A phenylalanine on a loop of the target, a DUF2237 domain-containing protein, offers its ring to two helices of a 73-residue minibinder. Nothing here comes from an assay: every structure and every effect on binding is a model's prediction.

Target sequence: MNNRSEQLNFFNERLEVCSESPMTGYNRNGKCETNAIDLGSHLICATVTKRFLEYTKSMGNDLSTPRPNFRFPGLKDGDNWCLCVSRWVQAQKAGVAPPVVLRATNKKALPYLQNQGLGIEDLENNN

Starting binder: QSFRERVIKRFLSIPRVKNVLGEEGLEELEKLFLQRNIDEMGEVIQEHSKGLSKSEKKAFDALVDRLIQYFFQ

The two are predicted to dock like this:
């Protein structure tokens, strides 16, 4: 297990908790942290909306249906979740990106955003 | 080798996962993961984890939770 570079938000401070209810994060510790085995890059803490949930479900990413066998309660409007960068970008290009909680969003998301032609300002300006 | 193939192969290589699922469970779960059949995956996982102690189930469930977030992106 790698010992510790602290993972930081875009303010170069320690990541804040994204959500513990529902419990989120690749490591299921409530934070949008990553490691070499997180191939999905679950780095963006977003406050999901009904519009986003309906859209991402239509694109094959069903976050709203409860899955008790997997201890997934289904997300509701207003829940926070560590989204894969690609799914946030997909929604942004469709005009339905959920608001981002920047203090809980991992700055390691930046290279992935840049590969899609986006930057920090797109995370800030999504209404 | 596709992204989803890399994800499932990495999961199935974990010794605890191999021990819980056995050879047939590994093959079945790989097929279902690639088919995106989350409901049948749940059934396979439940069937093969029935005999686990409380601590074994907790450790196994933590691994499953990491796999499953590729359905909850």

That ring is the target's Phe70. Every replacement is made in the binder, on the running best, which at first is the starting design.

## Candidate 1

What follows from changing glutamine 69 to histidine in helix 5 and glutamine 73 to leucine at the tail?

Prediction: Computed binding goes down sharply. The glutamines hydrogen-bond to the target's His42, Asn61 and Arg87; with both replaced, the binder cannot be placed reliably. Neither replacement can be blamed individually.

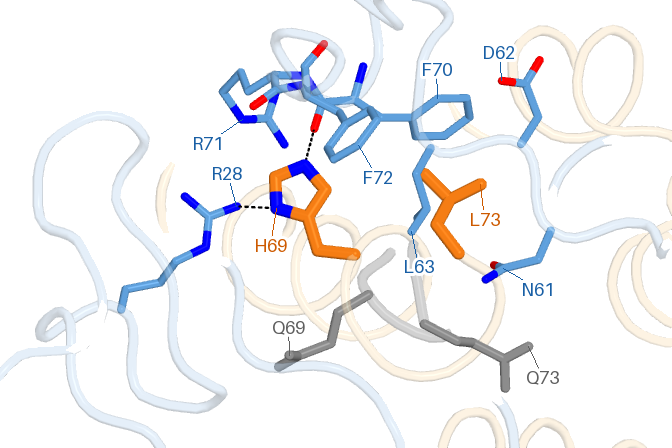
Glutamine 69 to histidine and glutamine 73 to leucine (old side chains gray, new orange), with target Arg28, Asn61 and Phe70 in blue. Throughout, dashed lines are the polar contacts of just the one model drawn; the text goes by what most predictions agree on, which may be fewer bonds.

## Candidate 2

How does isoleucine 38 to threonine, in helix 4, fare?

Prediction: It is predicted to diminish binding. Isoleucine rests against the target's Arg67 and Phe70. Threonine still touches the ring and hydrogen-bonds to the arginine, but that apparently fails to repay the lost nonpolar surface.

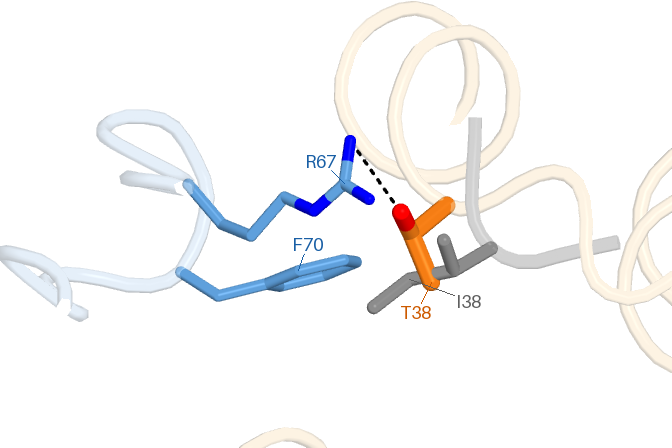
Isoleucine 38 to threonine, beside target Arg67 and Phe70.

## Candidate 3

What about arginine 66 to histidine, in helix 5?

Prediction: Computed binding is about level, and the running best stays. Histidine keeps arginine's contact with target Tyr26, adds a hydrogen bond to it and reaches target Ile37. Among shifts elsewhere, binder Asp65 loses its salt bridge to target Arg71, so gains and losses may cancel.

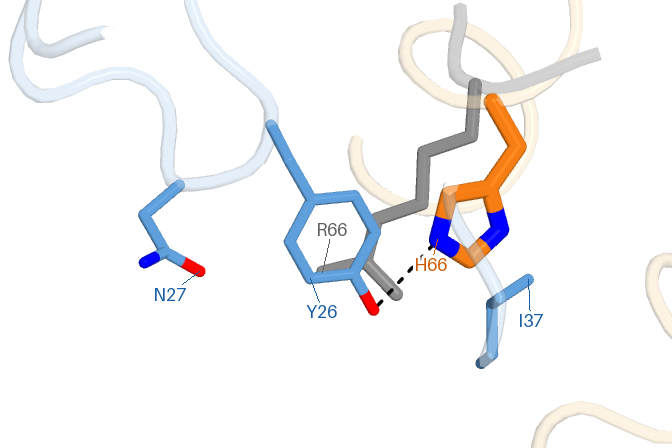
Arginine 66 to histidine, with target Tyr26, Asn27 and Ile37.

## Candidate 4

What does isoleucine 38 to aspartate do?

Prediction: Predicted binding is weaker. Aspartate forms a salt bridge with target Arg67, but binder Asp39 loses its own, and binder Asp61 loses its bridge to target Arg71. The added charge seems to compete with an existing pair.

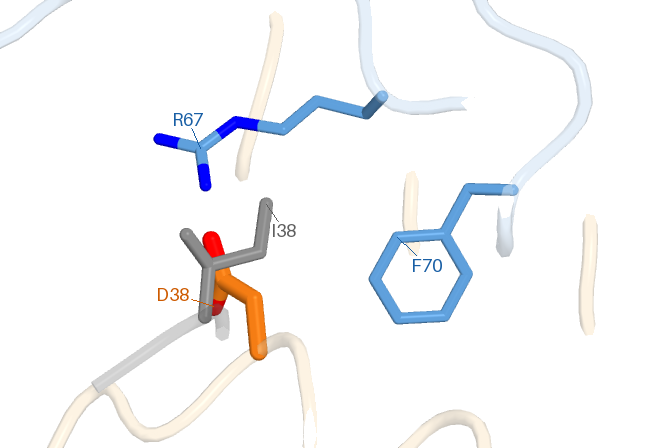
Isoleucine 38 to aspartate, near target Arg67 and Phe70.

## Candidate 5

How does helix 4 take methionine 41 to tryptophan?

Prediction: Computed binding goes down. Methionine only grazes target Phe70, whereas tryptophan lies against it. However, binder Ile45 leaves that ring, and polar links to target Arg71 and Trp81 break, suggesting that the bulk unsettles the fit.

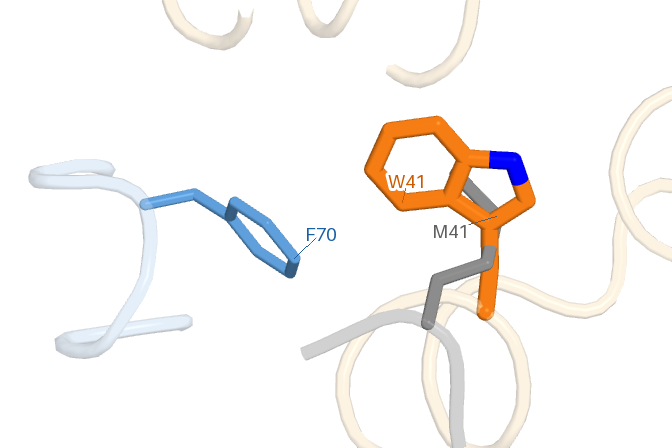
Methionine 41 to tryptophan, beside target Phe70.

## Candidate 6

Where does glutamine 69 to serine lead?

Prediction: It is predicted to boost binding, and this becomes the running best. Serine keeps the backbone hydrogen bond to target His42 while shedding glutamine's packing against that residue and target Tyr26. Binder Arg36 gains a bond to the backbone of target Gly60. A smaller side chain may let the binder settle more comfortably.

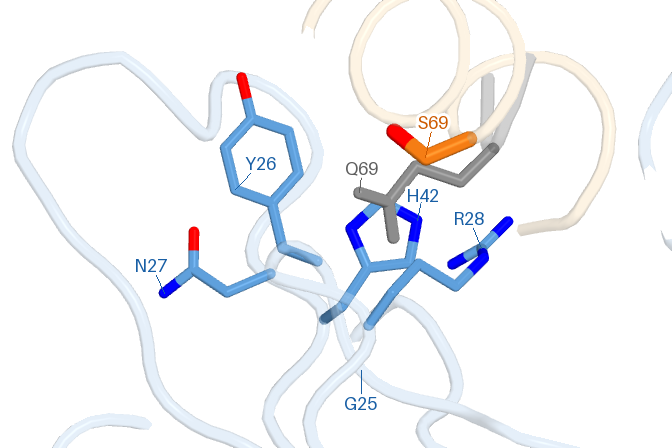
Glutamine 69 to serine, with target Tyr26, Arg28 and His42.

## Candidate 7

What comes of pairing aspartate 61 to tyrosine, in helix 5, with glutamine 73 to phenylalanine?

Prediction: Predicted binding is far weaker, and no trustworthy complex emerges. Aspartate pairs with target Arg71, while glutamine hydrogen-bonds to target Asn61, Cys84 and Arg87. Aromatic rings could disrupt either polar site; this candidate cannot tell us which.

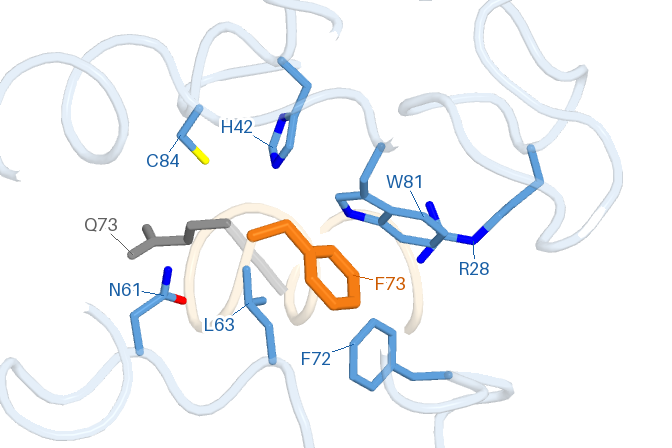
Glutamine 73 to phenylalanine, with target Asn61, Trp81 and Cys84.

## Candidate 8

And isoleucine 38 to alanine?

Prediction: Computed binding goes down. Alanine loses target Arg67 and scarcely reaches target Phe70. Threonine, aspartate and alanine all fall short, which suggests that this position needs a substantial nonpolar side chain.

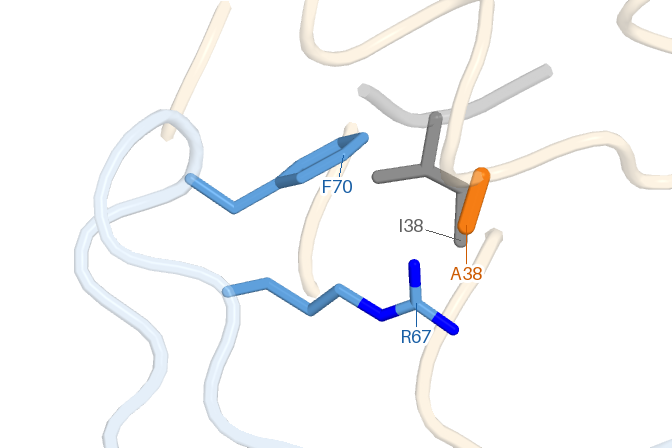
Isoleucine 38 to alanine, with target Arg67 and Phe70.

## Candidate 9

What is the effect of tyrosine 70 to phenylalanine, in helix 5?

Prediction: Computed binding hardly moves, and tyrosine is retained. It touches target Tyr26, Leu39 and Gly40 and hydrogen-bonds to the target backbone at Ile37 and Leu39. Phenylalanine, lacking the hydroxyl, makes no lasting contact, so those interactions appear to contribute little.

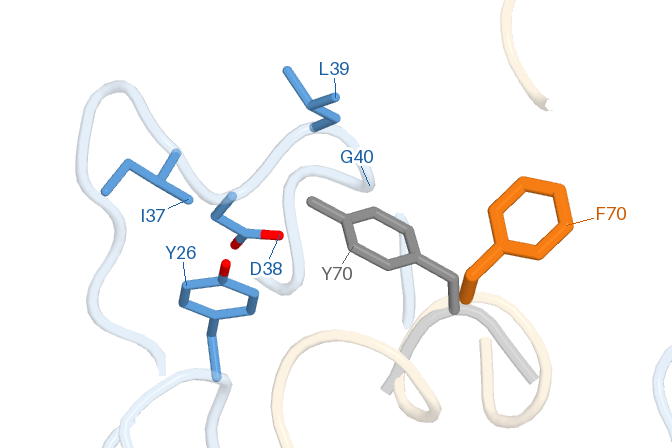
Tyrosine 70 to phenylalanine, near target Tyr26, Ile37 and Leu39.

## Candidate 10

What if glycine 42 to phenylalanine, in helix 4, accompanies tyrosine 70 to lysine?

Prediction: The pair is predicted to diminish binding greatly, leaving no dependable arrangement of the chains. Glycine skims target Asn69 and Phe70, where a ring might not fit, and lysine would bring charge near target Leu39. Either could be responsible.

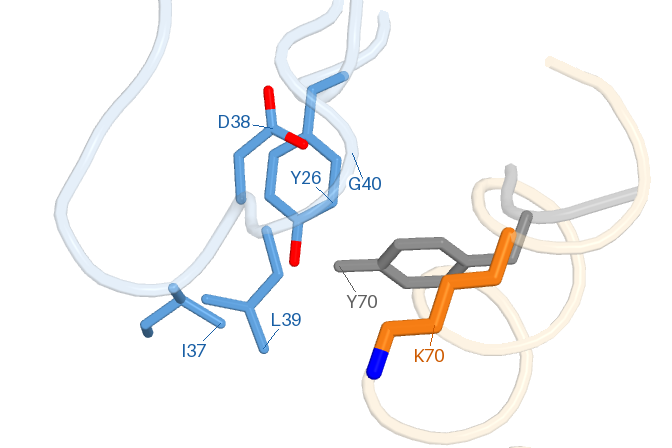
Tyrosine 70 to lysine, with target Tyr26, Asp38 and Leu39.

## Candidate 11

Over in helix 1, what does phenylalanine 3 to lysine bring?

Prediction: Computed binding goes up, and lysine is carried forward. Both side chains lean on target Leu39, lysine presumably through its hydrocarbon stem, and binder Arg36 loses its bond to target Gly60. The contacts do not explain the gain.

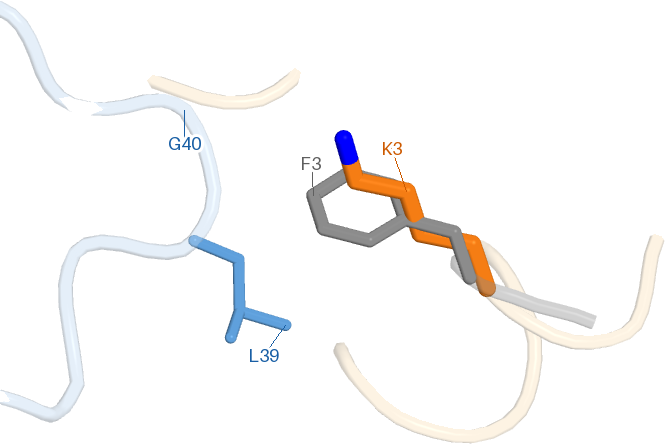
Phenylalanine 3 to lysine, beside target Leu39 and Gly40.

## Candidate 12

How does the binder's tail respond to phenylalanine 72 to tyrosine?

Prediction: Predicted binding is weaker. Tyrosine preserves the backbone bond to target His42 and contact with the target's own Phe72, but trades target Arg67 for Leu63. Its hydroxyl may sit poorly among these nonpolar neighbours.

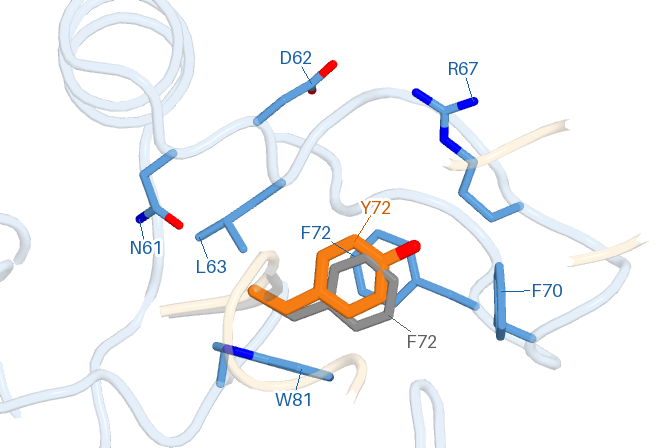
Phenylalanine 72 to tyrosine, among target Leu63, Arg67 and Phe72.

## Candidate 13

And what of phenylalanine 72 to leucine?

Prediction: Predicted binding is stronger, giving a new running best. Leucine also exchanges target Arg67 for Leu63 and keeps target His42 and Phe72. Since its partners match tyrosine's, the difference probably lies in its compact, wholly nonpolar side chain.

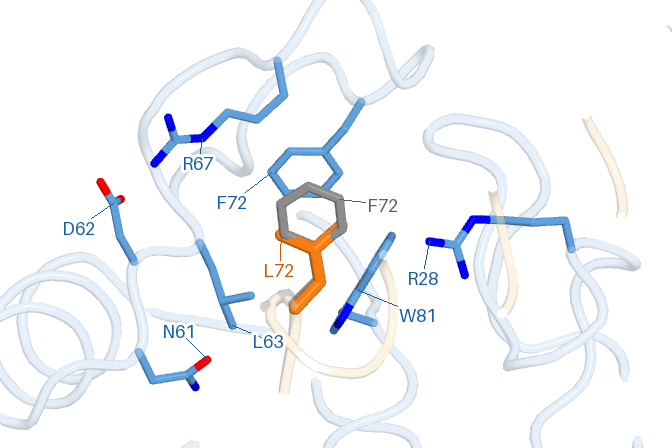
Phenylalanine 72 to leucine, among target Leu63, Arg67 and Phe72.

## Candidate 14

What happens with aspartate 61 to glutamine?

Prediction: Computed binding goes down steeply. Glutamine still lies against target Arg71 but, being neutral, cannot keep aspartate's salt bridge. Charge, more than touch, seems to count here.

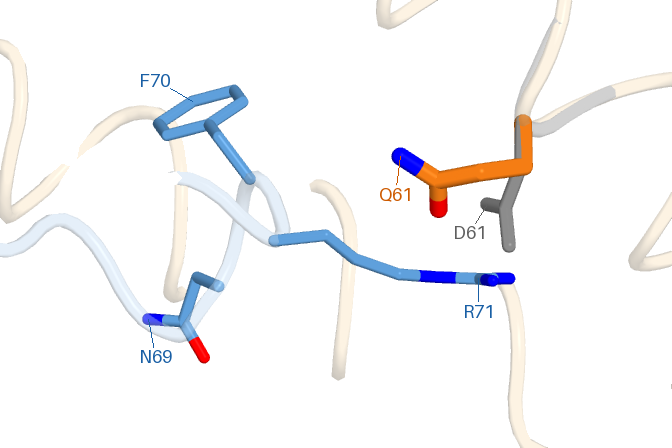
Aspartate 61 to glutamine, with target Asn69, Phe70 and Arg71.

## Candidate 15

How do valine 64 to serine and phenylalanine 71 to tyrosine, both in helix 5, fare together?

Prediction: They are predicted to boost binding, and both join the running best. Serine maintains valine's contact with target Phe70 and adds a hydrogen bond to target Arg71. Either ring at binder position 71 merely brushes target Asn61. Binder Met41 now meets target Phe70, and binder Gly42 makes a backbone bond to target Asn69. A closer fit around this loop may explain the gain, though neither replacement is tested alone.

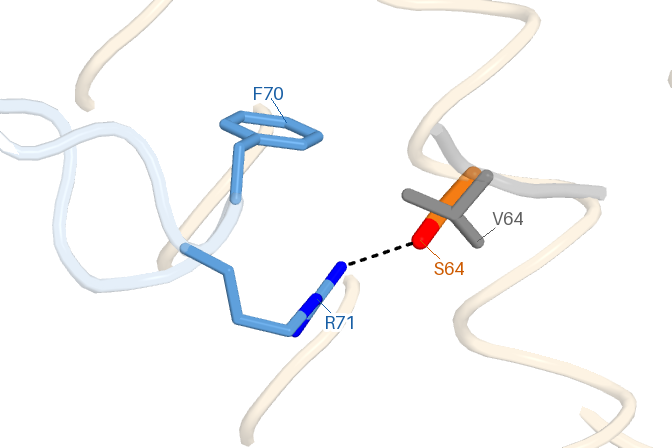
Valine 64 to serine, beside target Phe70 and Arg71.

## Candidate 16

On this new background, what does aspartate 61 to glutamine do?

Prediction: Computed binding goes down, though less than before. Glutamine hydrogen-bonds to the backbone of target Asn69, perhaps softening the loss, but the salt bridge to target Arg71 disappears, as do the new contacts of binder Met41 and Gly42.

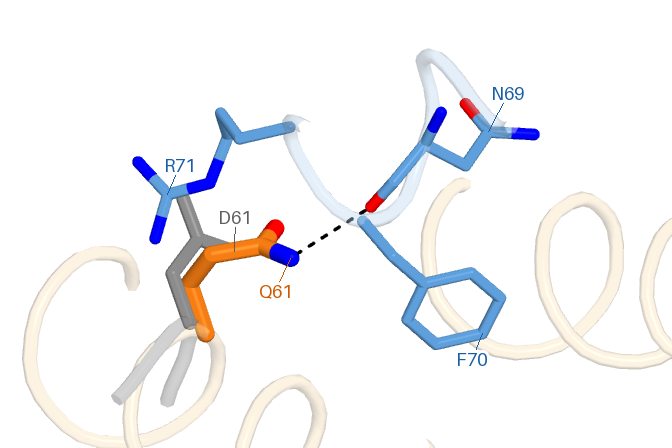
Aspartate 61 to glutamine, near target Asn69 and Arg71.

## What the target wants

Candidate 15 is the best overall, with far stronger predicted binding than the start. It carries Lys3, Ser64, Ser69, Tyr71 and Leu72.

Final binder: QSKRERVIKRFLSIPRVKNVLGEEGLEELEKLFLQRNIDEMGEVIQEHSKGLSKSEKKAFDALSDRLISYYLQ

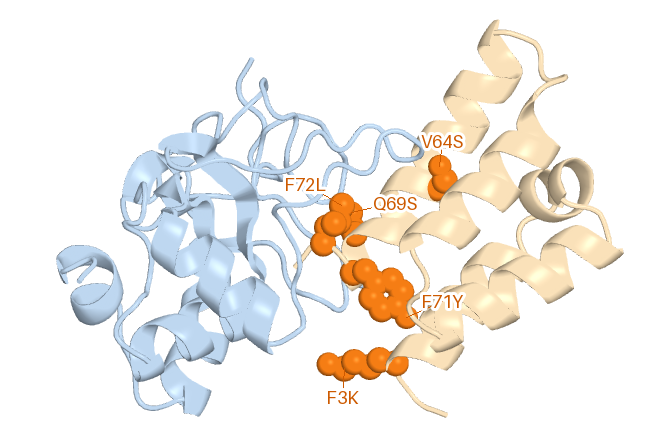
The final complex, with the target pale blue, the binder pale orange and side chains that differ from the start as orange spheres.

The predictions favor a nonpolar cradle for target Phe70, built from binder Ile38, Met41, Ile45 and Ile68. Acidic side chains flank it: binder Asp39 pairs with target Arg67, and binder Asp61 and Asp65 with target Arg71, which binder Ser64 also hydrogen-bonds. Toward the binder's tail, they favor a small serine at 69 and a compact leucine at 72, while Gln73 keeps its polar links to target Asn61, Cys84 and Arg87. Lysine is preferred at binder position 3, for reasons unclear.

In the binder, the predictions argue against neutralizing Asp61, making Ile38 smaller or polar, and placing tryptophan at 41 or tyrosine at 72. Nonpolar replacements for Gln73, and phenylalanine at 42 with lysine at 70, also look risky, although that evidence comes only from paired changes.